Tuning an antibody against a CSN8/PSMD8/EIF3K domain protein

The target is a CSN8/PSMD8/EIF3K domain-containing protein from the insect group Endopterygota, and the sequence here may cover just one domain. Its binding site is mostly helical, with a few loop residues.

Target sequence: MAEAMKQTVGSMLKGIERYNPDNLPTLERYVEVQSRENSYDLEANLAVLKLYQFNPLSFNIDITCQILLKALTNLPHTDFILCKCLLYDKQKKSKEI

The binder is an antibody Fv, which starts as: VH: EVKLHQSGAELVNPGASVKISCKAPGYTSNYNPMEWVKQRPGHGLEWIGEIIPAFGYTNYNEKFKDKATFTADTSSNTAYMQLSSLTSDDSAVYYCAKATIRYWGQGTTVTVSS VL: DIELTQSPSSMYASLGERVTITCKASQDIGARLNWFQQKPGKSPKTLIYHASQLMDGVPSRFSGSGSGQDYSLIISSLEFEDMGIYYCLQYYKLPWTFGGGTKLELK

Co-folded model of the target and the binder:
């Protein structure tokens, strides 16, 4: 499943559909598939975090945790730093309350 | 505004199968899920499951996994739900919905005769 | 599965009255909640998405609020056309689940 989804997700992310928040459920399903099938797609996972950044009401802590854990368990460590940078901007805004 | 058009009402015998169609406008994305929902007379709403047409990826509510089968034809922007082994409990109105259940079809009434 | 409990199950209200309908989730659902209105013989109509966002074409007398487990639909001044059944839906965790509904009737 993960391999078949990767090609179609890659095509989606190359076009304007990468900005469409209605595709968040699809990308979130793909994050969960990566966890179950022990696969890793950083580009797709970063797209989820970018959509949360632009659509803060859609933030999902459980999906975010799955993305971070995958980045930590896969090389290179720069993947986790990239994910953390996207979350830092979100956390900074929420902590000002 | 997304207008979803479903196939017409069905009167069927117990034990038969029925296939309901849901056509989305050509401008709608096949990358997000089409949802299917059941409403029995006097009952609430139940989520049956979903299909992501571009992927053929399906998720079924465990309650309906042996009852419903989803397919899609991306060239016609049409999703299908087949209900098998029909019983009186399957008599209901069935809806398709899009964009995380923000847009609803008009509903398809299925009546299973005795 | 995440349970949604709507309160009240039915109610009567007068024209011009402020109406509040609640939906309580069995766990935090991160504001991933929609509100629907259904009139007899019609398909549901979405009023609110993301707990608080008004759908286009929905009158401004409708509003949604809440976070975590506790959500409300508010009609600031009830009109005749607002009678029907109101449902909430969570889309935080599969399977998606609906509230049991709130039937709103005019006095």

Numbering runs sequentially along each chain. Initially, the heavy chain covers target residues between M1 and R29, while the light chain meets E28, R29 and the stretch from L57 to D62. All structures here are modeled, so every effect on binding is a prediction rather than a measurement. Each variant is compared with the parent, the best design so far.

1. Light Y91, in CDR-L3, has no steady contact with the target. Does Y91H leave binding unchanged? Result: No, predicted binding goes up, and this variant becomes the parent. Histidine makes no steady contact either, so the contacts don't explain the gain.

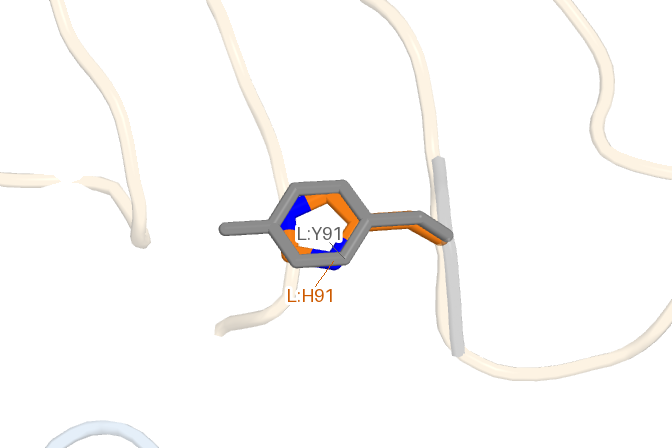
Light Y91H, with the old side chain gray and the new one orange; target residues, blue in other close-ups, are too distant to draw. Only one of the repeated predictions is pictured each time, with dashes for its possible hydrogen bonds; a bond that most other predictions lack is treated as absent in the text.

2. Light S52, in CDR-L2, grazes target L57. Does S52K make this a better binder? Result: No, it is predicted to be about the same, and the parent stays. The longer lysine rests against L57, but that extra contact appears to be worth little.

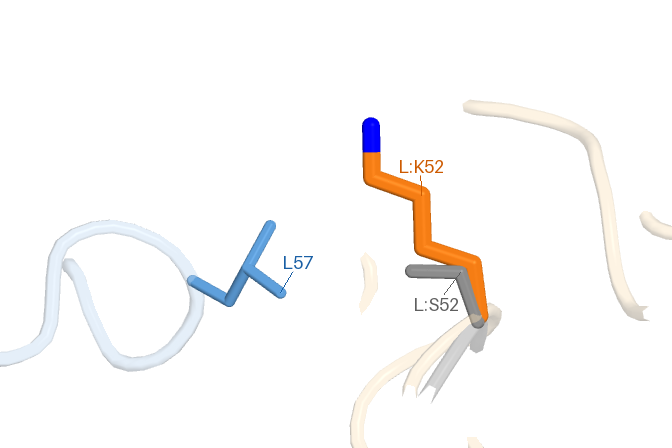
Light S52K beside target L57.

3. Heavy Y31, in CDR-H1, lies against target T8, M12 and E17, and its backbone hydrogen-bonds to T26. Would you estimate that Y31D strengthens, weakens or preserves binding? Result: Weakens, by this prediction. Aspartate keeps all those partners except E17, which also loses its hydrogen bond from heavy S29. A short acid probably covers this patch less well than an aromatic ring.

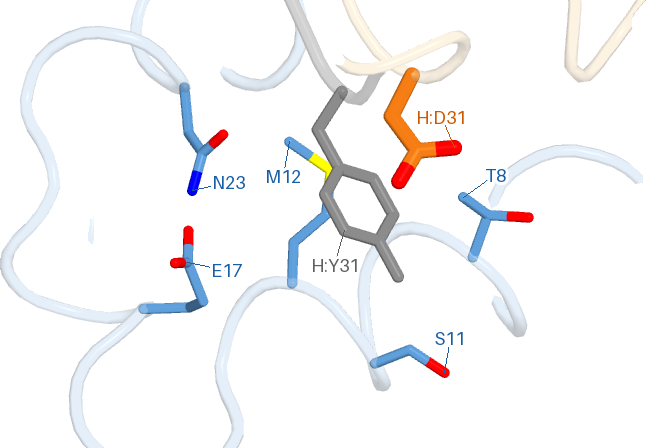
Heavy Y31D with target T8, M12 and E17.

4. Light R32, in CDR-L1, forms a salt bridge with target E28, hydrogen-bonds to the S58 backbone and touches N60. If the binder carried R32E, would binding get stronger? Result: No, it is predicted to weaken sharply. Glutamate only brushes target L57, S58 and F59. It cannot donate the backbone hydrogen bond, and its negative charge is probably unwelcome near E28.

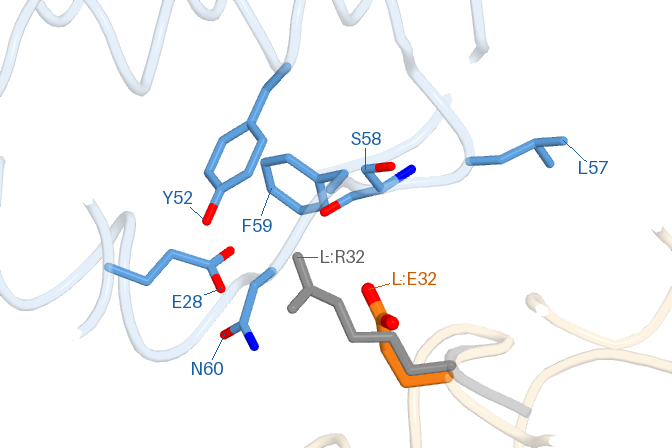
Light R32E with target E28, L57, S58, F59 and N60.

5. Heavy N32, in CDR-H1, touches target D22 and N23, hydrogen-bonding to the latter. Can you say whether N32H raises binding? Result: It doesn't; predicted binding is flat. Histidine keeps the N23 bond and adds one to the D22 backbone, but heavy S29 and Y31 let go of target E17. The gains and losses may cancel.

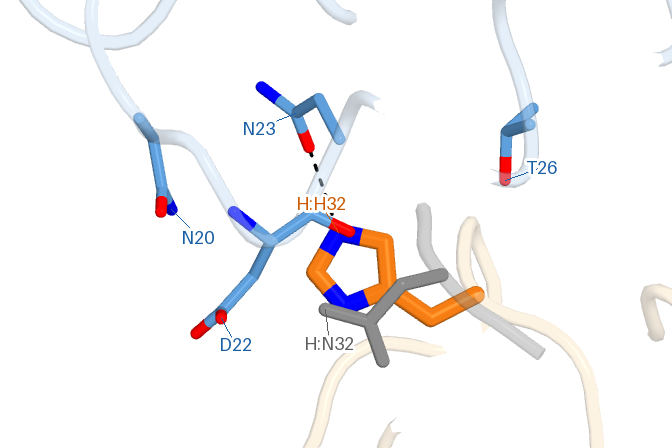
Heavy N32H with target N20, D22, N23 and T26.

6. Light L94, in CDR-L3, sits against target R29. Does L94F leave binding unchanged? Result: Yes, computed binding is essentially unchanged. Phenylalanine also leans on R29, suggesting that either bulky hydrophobic residue can support the arginine's long side chain.

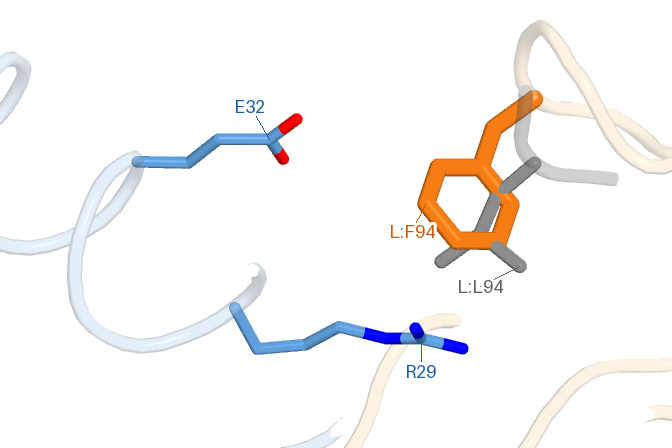
Light L94F near target R29 and E32.

7. Heavy E50, in CDR-H2, makes a salt bridge with target R29. Does E50W make this a better binder? Result: No, the prediction is a far worse one. The variant cannot be placed on the target reliably, so its contacts are unknown. Removing the arginine's charge partner and inserting a large ring plausibly disrupts the fit.

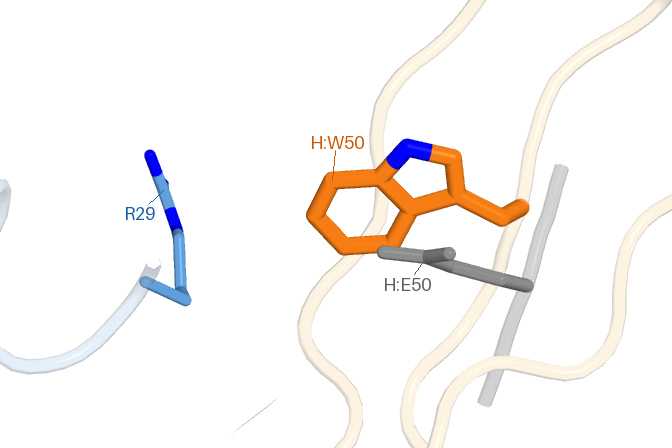
Heavy E50W with target R29.

8. Light W96, in CDR-L3, only skims target R29 in the parent. What is your best estimate: does W96Y strengthen, weaken or preserve binding? Result: Strengthens, by this prediction, and the mutation is carried forward. Tyrosine hydrogen-bonds to R29. Its hydroxyl can accept a bond from arginine, which tryptophan's ring nitrogen cannot, and that likely explains the gain.

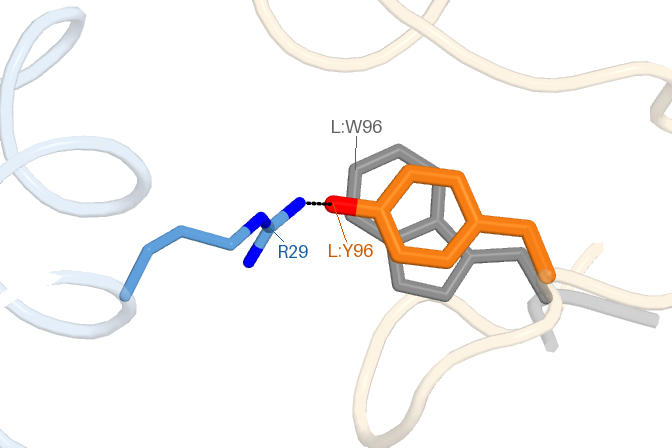
Light W96Y with target R29.

9. Heavy A99, in CDR-H3, makes glancing contact with target D22. Would binding get stronger with A99G? Result: No, it is expected to stay about the same. Glycine has no steady target contact, so the lost methyl group probably contributes little.

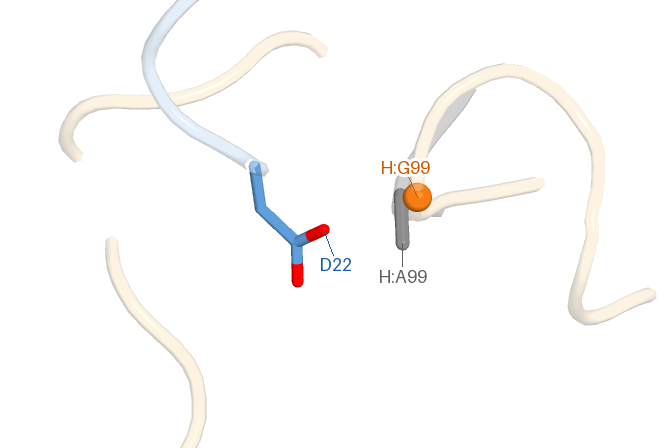
Heavy A99G near target D22.

10. Light Y92, in CDR-L3, hydrogen-bonds to target D62. Does Y92K raise binding? Result: It doesn't; modeled binding is level. Lysine forms a salt bridge with D62, while the one between light R32 and target E28 disappears. Trading one polar link to D62 for another seems to bring no net benefit.

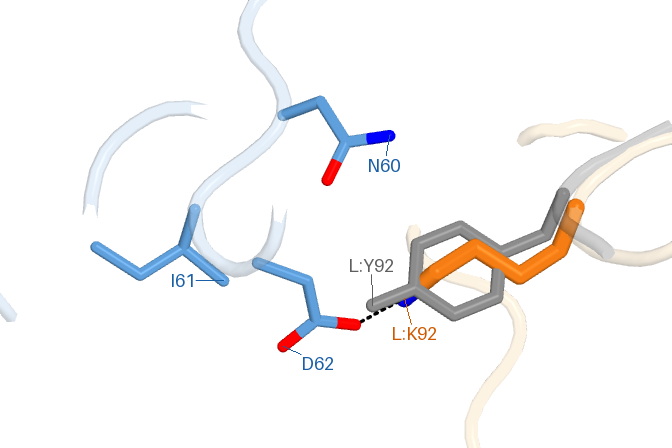
Light Y92K with target N60, I61 and D62.

11. Heavy P33, in CDR-H1, nestles against target P25. Does P33D leave binding unchanged? Result: No, predicted binding falls steeply. Aspartate hardly reaches target D22 and P25. Likely costs include lost nonpolar packing, a less rigid loop and a negative charge close to D22.

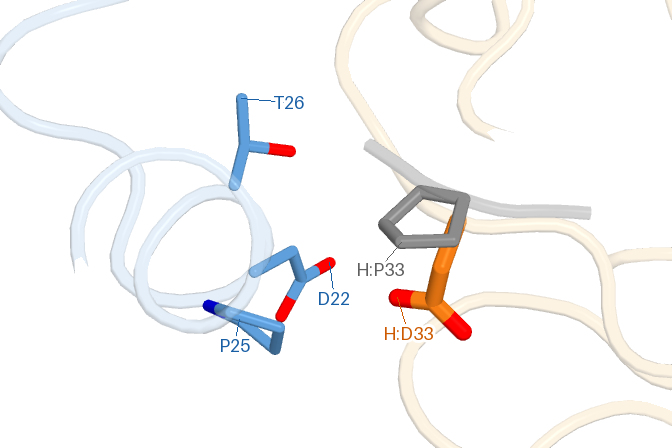
Heavy P33D with target D22, P25 and T26.

12. Heavy Y31 still covers target T8, M12 and E17, with its backbone bonded to T26. Does Y31S make this a better binder? Result: No, a worse one in the prediction. Serine keeps M12 and the backbone bond but gives up T8 and E17. With both serine and aspartate falling short, the missing ring is a likelier cause than charge alone.

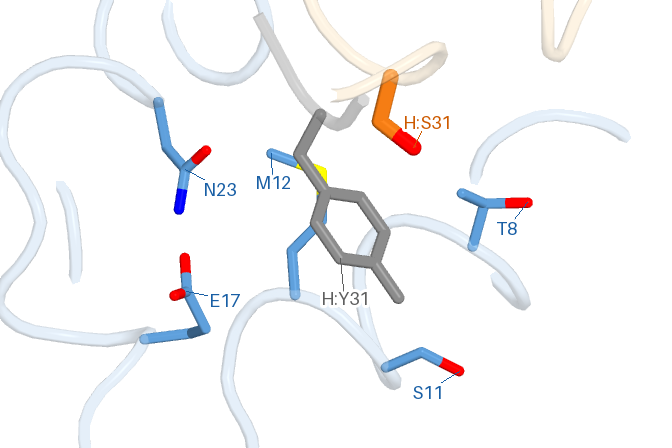
Heavy Y31S with target T8, M12 and E17.

13. Light L94 still flanks target R29. Would you expect L94A to strengthen, weaken or preserve binding? Result: Weakens it greatly, by this prediction. Alanine has no steady target contact, and heavy S29 loses its hydrogen bonds to target E17 and N23. Since phenylalanine is tolerated, this position appears to need enough bulk to reach R29.

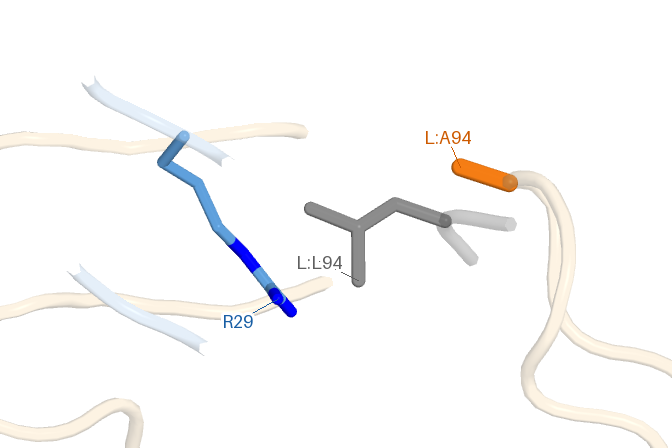
Light L94A with target R29.

14. Light R32 pairs with target E28, bonds to the S58 backbone and touches N60. If the binder carried R32H, would binding get stronger? Result: Yes, it is predicted to, and this variant becomes the parent. Histidine gives up the salt bridge but keeps the backbone bond and settles against S58. Light H50 also gains contact with target L57 and a hydrogen bond to S58. The compact ring may let the light chain fit this patch more closely.

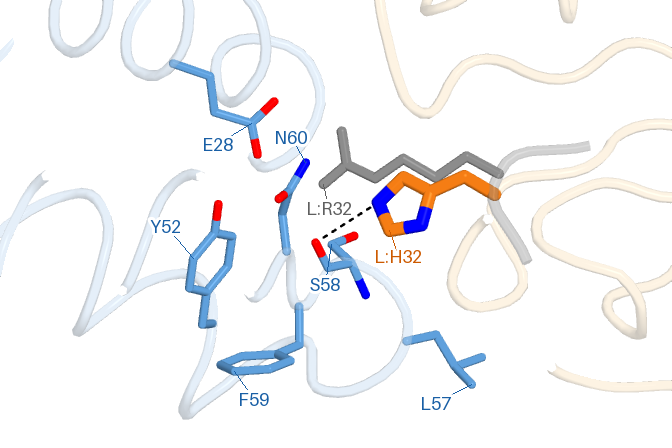
Light R32H with target E28, L57, S58 and N60.

15. Heavy Y57, in CDR-H2, touches target M1, M5 and V33 and hydrogen-bonds to R36. Can you say whether Y57W raises binding? Result: It doesn't; predicted binding holds steady. Tryptophan keeps M5 and exchanges the other partners for target V9, T26 and Y30, apparently an even trade.

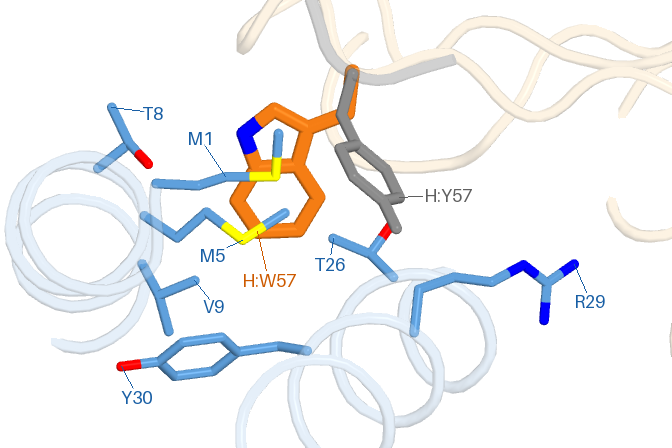
Heavy Y57W with target M1, M5, V9, T26 and Y30.

16. Heavy F55, in CDR-H2, presses against target M5, T8, V9 and T26. Does F55T leave binding unchanged? Result: Yes, computed binding is about the same. Threonine retains only T8, and the contacts don't explain why shedding so much packing costs so little.

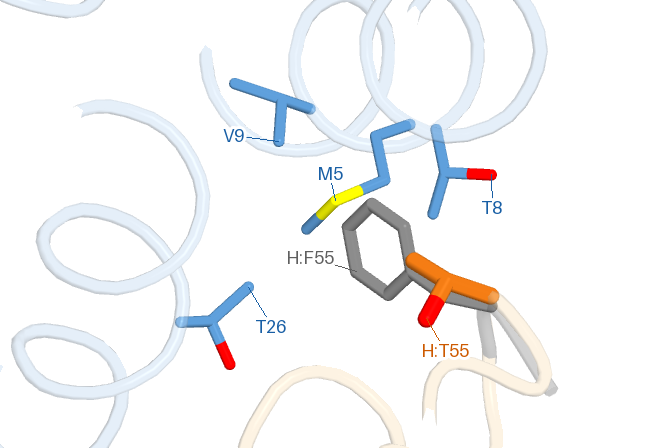
Heavy F55T with target M5, T8, V9 and T26.

17. The parent keeps heavy F55 against target M5, T8, V9 and T26. Does F55Y make it a better binder? Result: No, it is predicted to be worse. Tyrosine holds M5 and T8 but loses V9 and T26. Threonine loses those too without penalty, so the trouble may be fitting a hydroxyl at the ring's tip into a largely nonpolar patch.

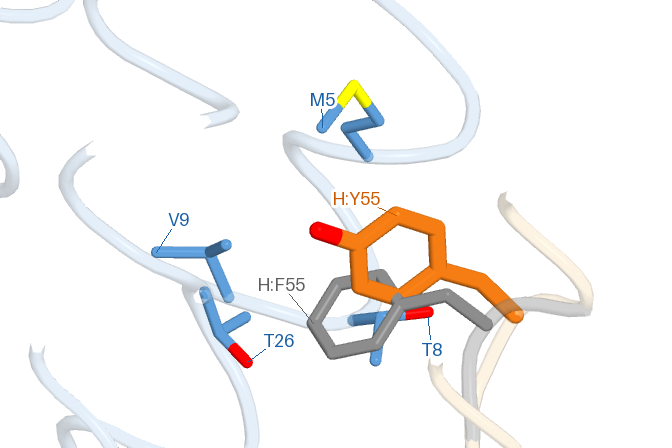
Heavy F55Y with target M5, T8, V9 and T26.

18. Heavy Y57 still contacts target M1, M5 and V33 and bonds to R36. By your estimate, does Y57I strengthen, weaken or preserve binding? Result: Preserves it, by this prediction, and the parent stays. Isoleucine touches just M1 and M5, suggesting that neither the aromatic ring nor the R36 bond is essential.

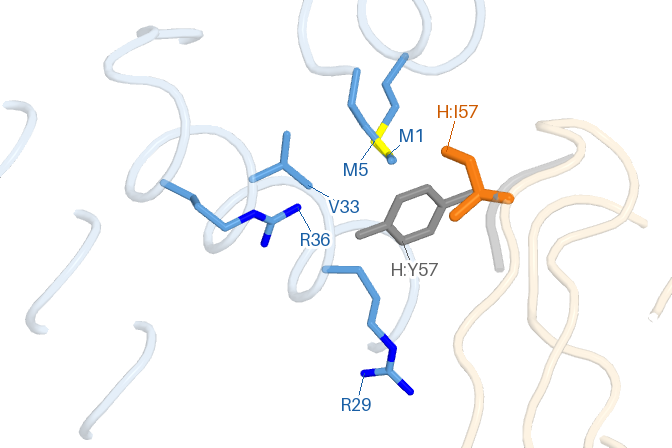
Heavy Y57I with target M1, M5, V33 and R36.

The best design carries three light-chain mutations, Y91H, W96Y and R32H. It is predicted to bind far better than the starting antibody, and its interface is modeled with confidence.

Final sequence: VH: EVKLHQSGAELVNPGASVKISCKAPGYTSNYNPMEWVKQRPGHGLEWIGEIIPAFGYTNYNEKFKDKATFTADTSSNTAYMQLSSLTSDDSAVYYCAKATIRYWGQGTTVTVSS VL: DIELTQSPSSMYASLGERVTITCKASQDIGAHLNWFQQKPGKSPKTLIYHASQLMDGVPSRFSGSGSGQDYSLIISSLEFEDMGIYYCLQHYKLPYTFGGGTKLELK

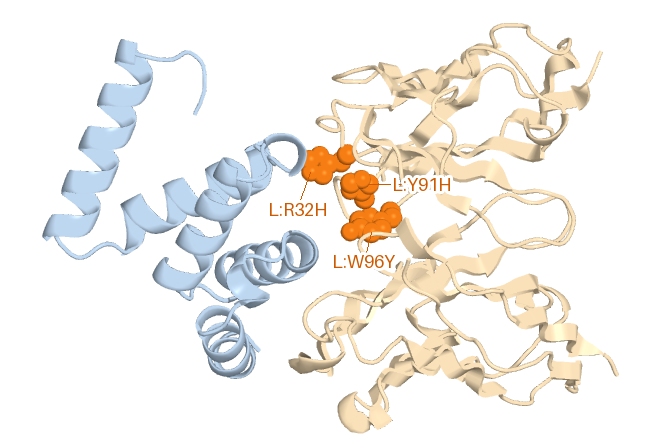
The final complex, with the target pale blue, the binder pale orange and the mutated side chains as orange spheres.

So what does this target want? The predictions favor surrounding target R29 with an acid at heavy 50, a bulky hydrophobic residue at light 94 and a hydrogen-bonding tyrosine at light 96. They also favor heavy P33 against target P25 and the ring of heavy Y31 over target M12 and E17. Histidine is preferred at light 32, where it bonds to the target's S58 backbone, and at light 91, for reasons the contacts don't reveal.

There is more freedom at heavy 57, where tyrosine, tryptophan and isoleucine fare alike, and at light 92, where tyrosine or lysine can engage target D62. Heavy 55 accepts phenylalanine or threonine. The predictions argue against tyrosine there, acids at light 32 or heavy 33, small polar residues at heavy 31, tryptophan at heavy 50 and trimming light 94 to alanine.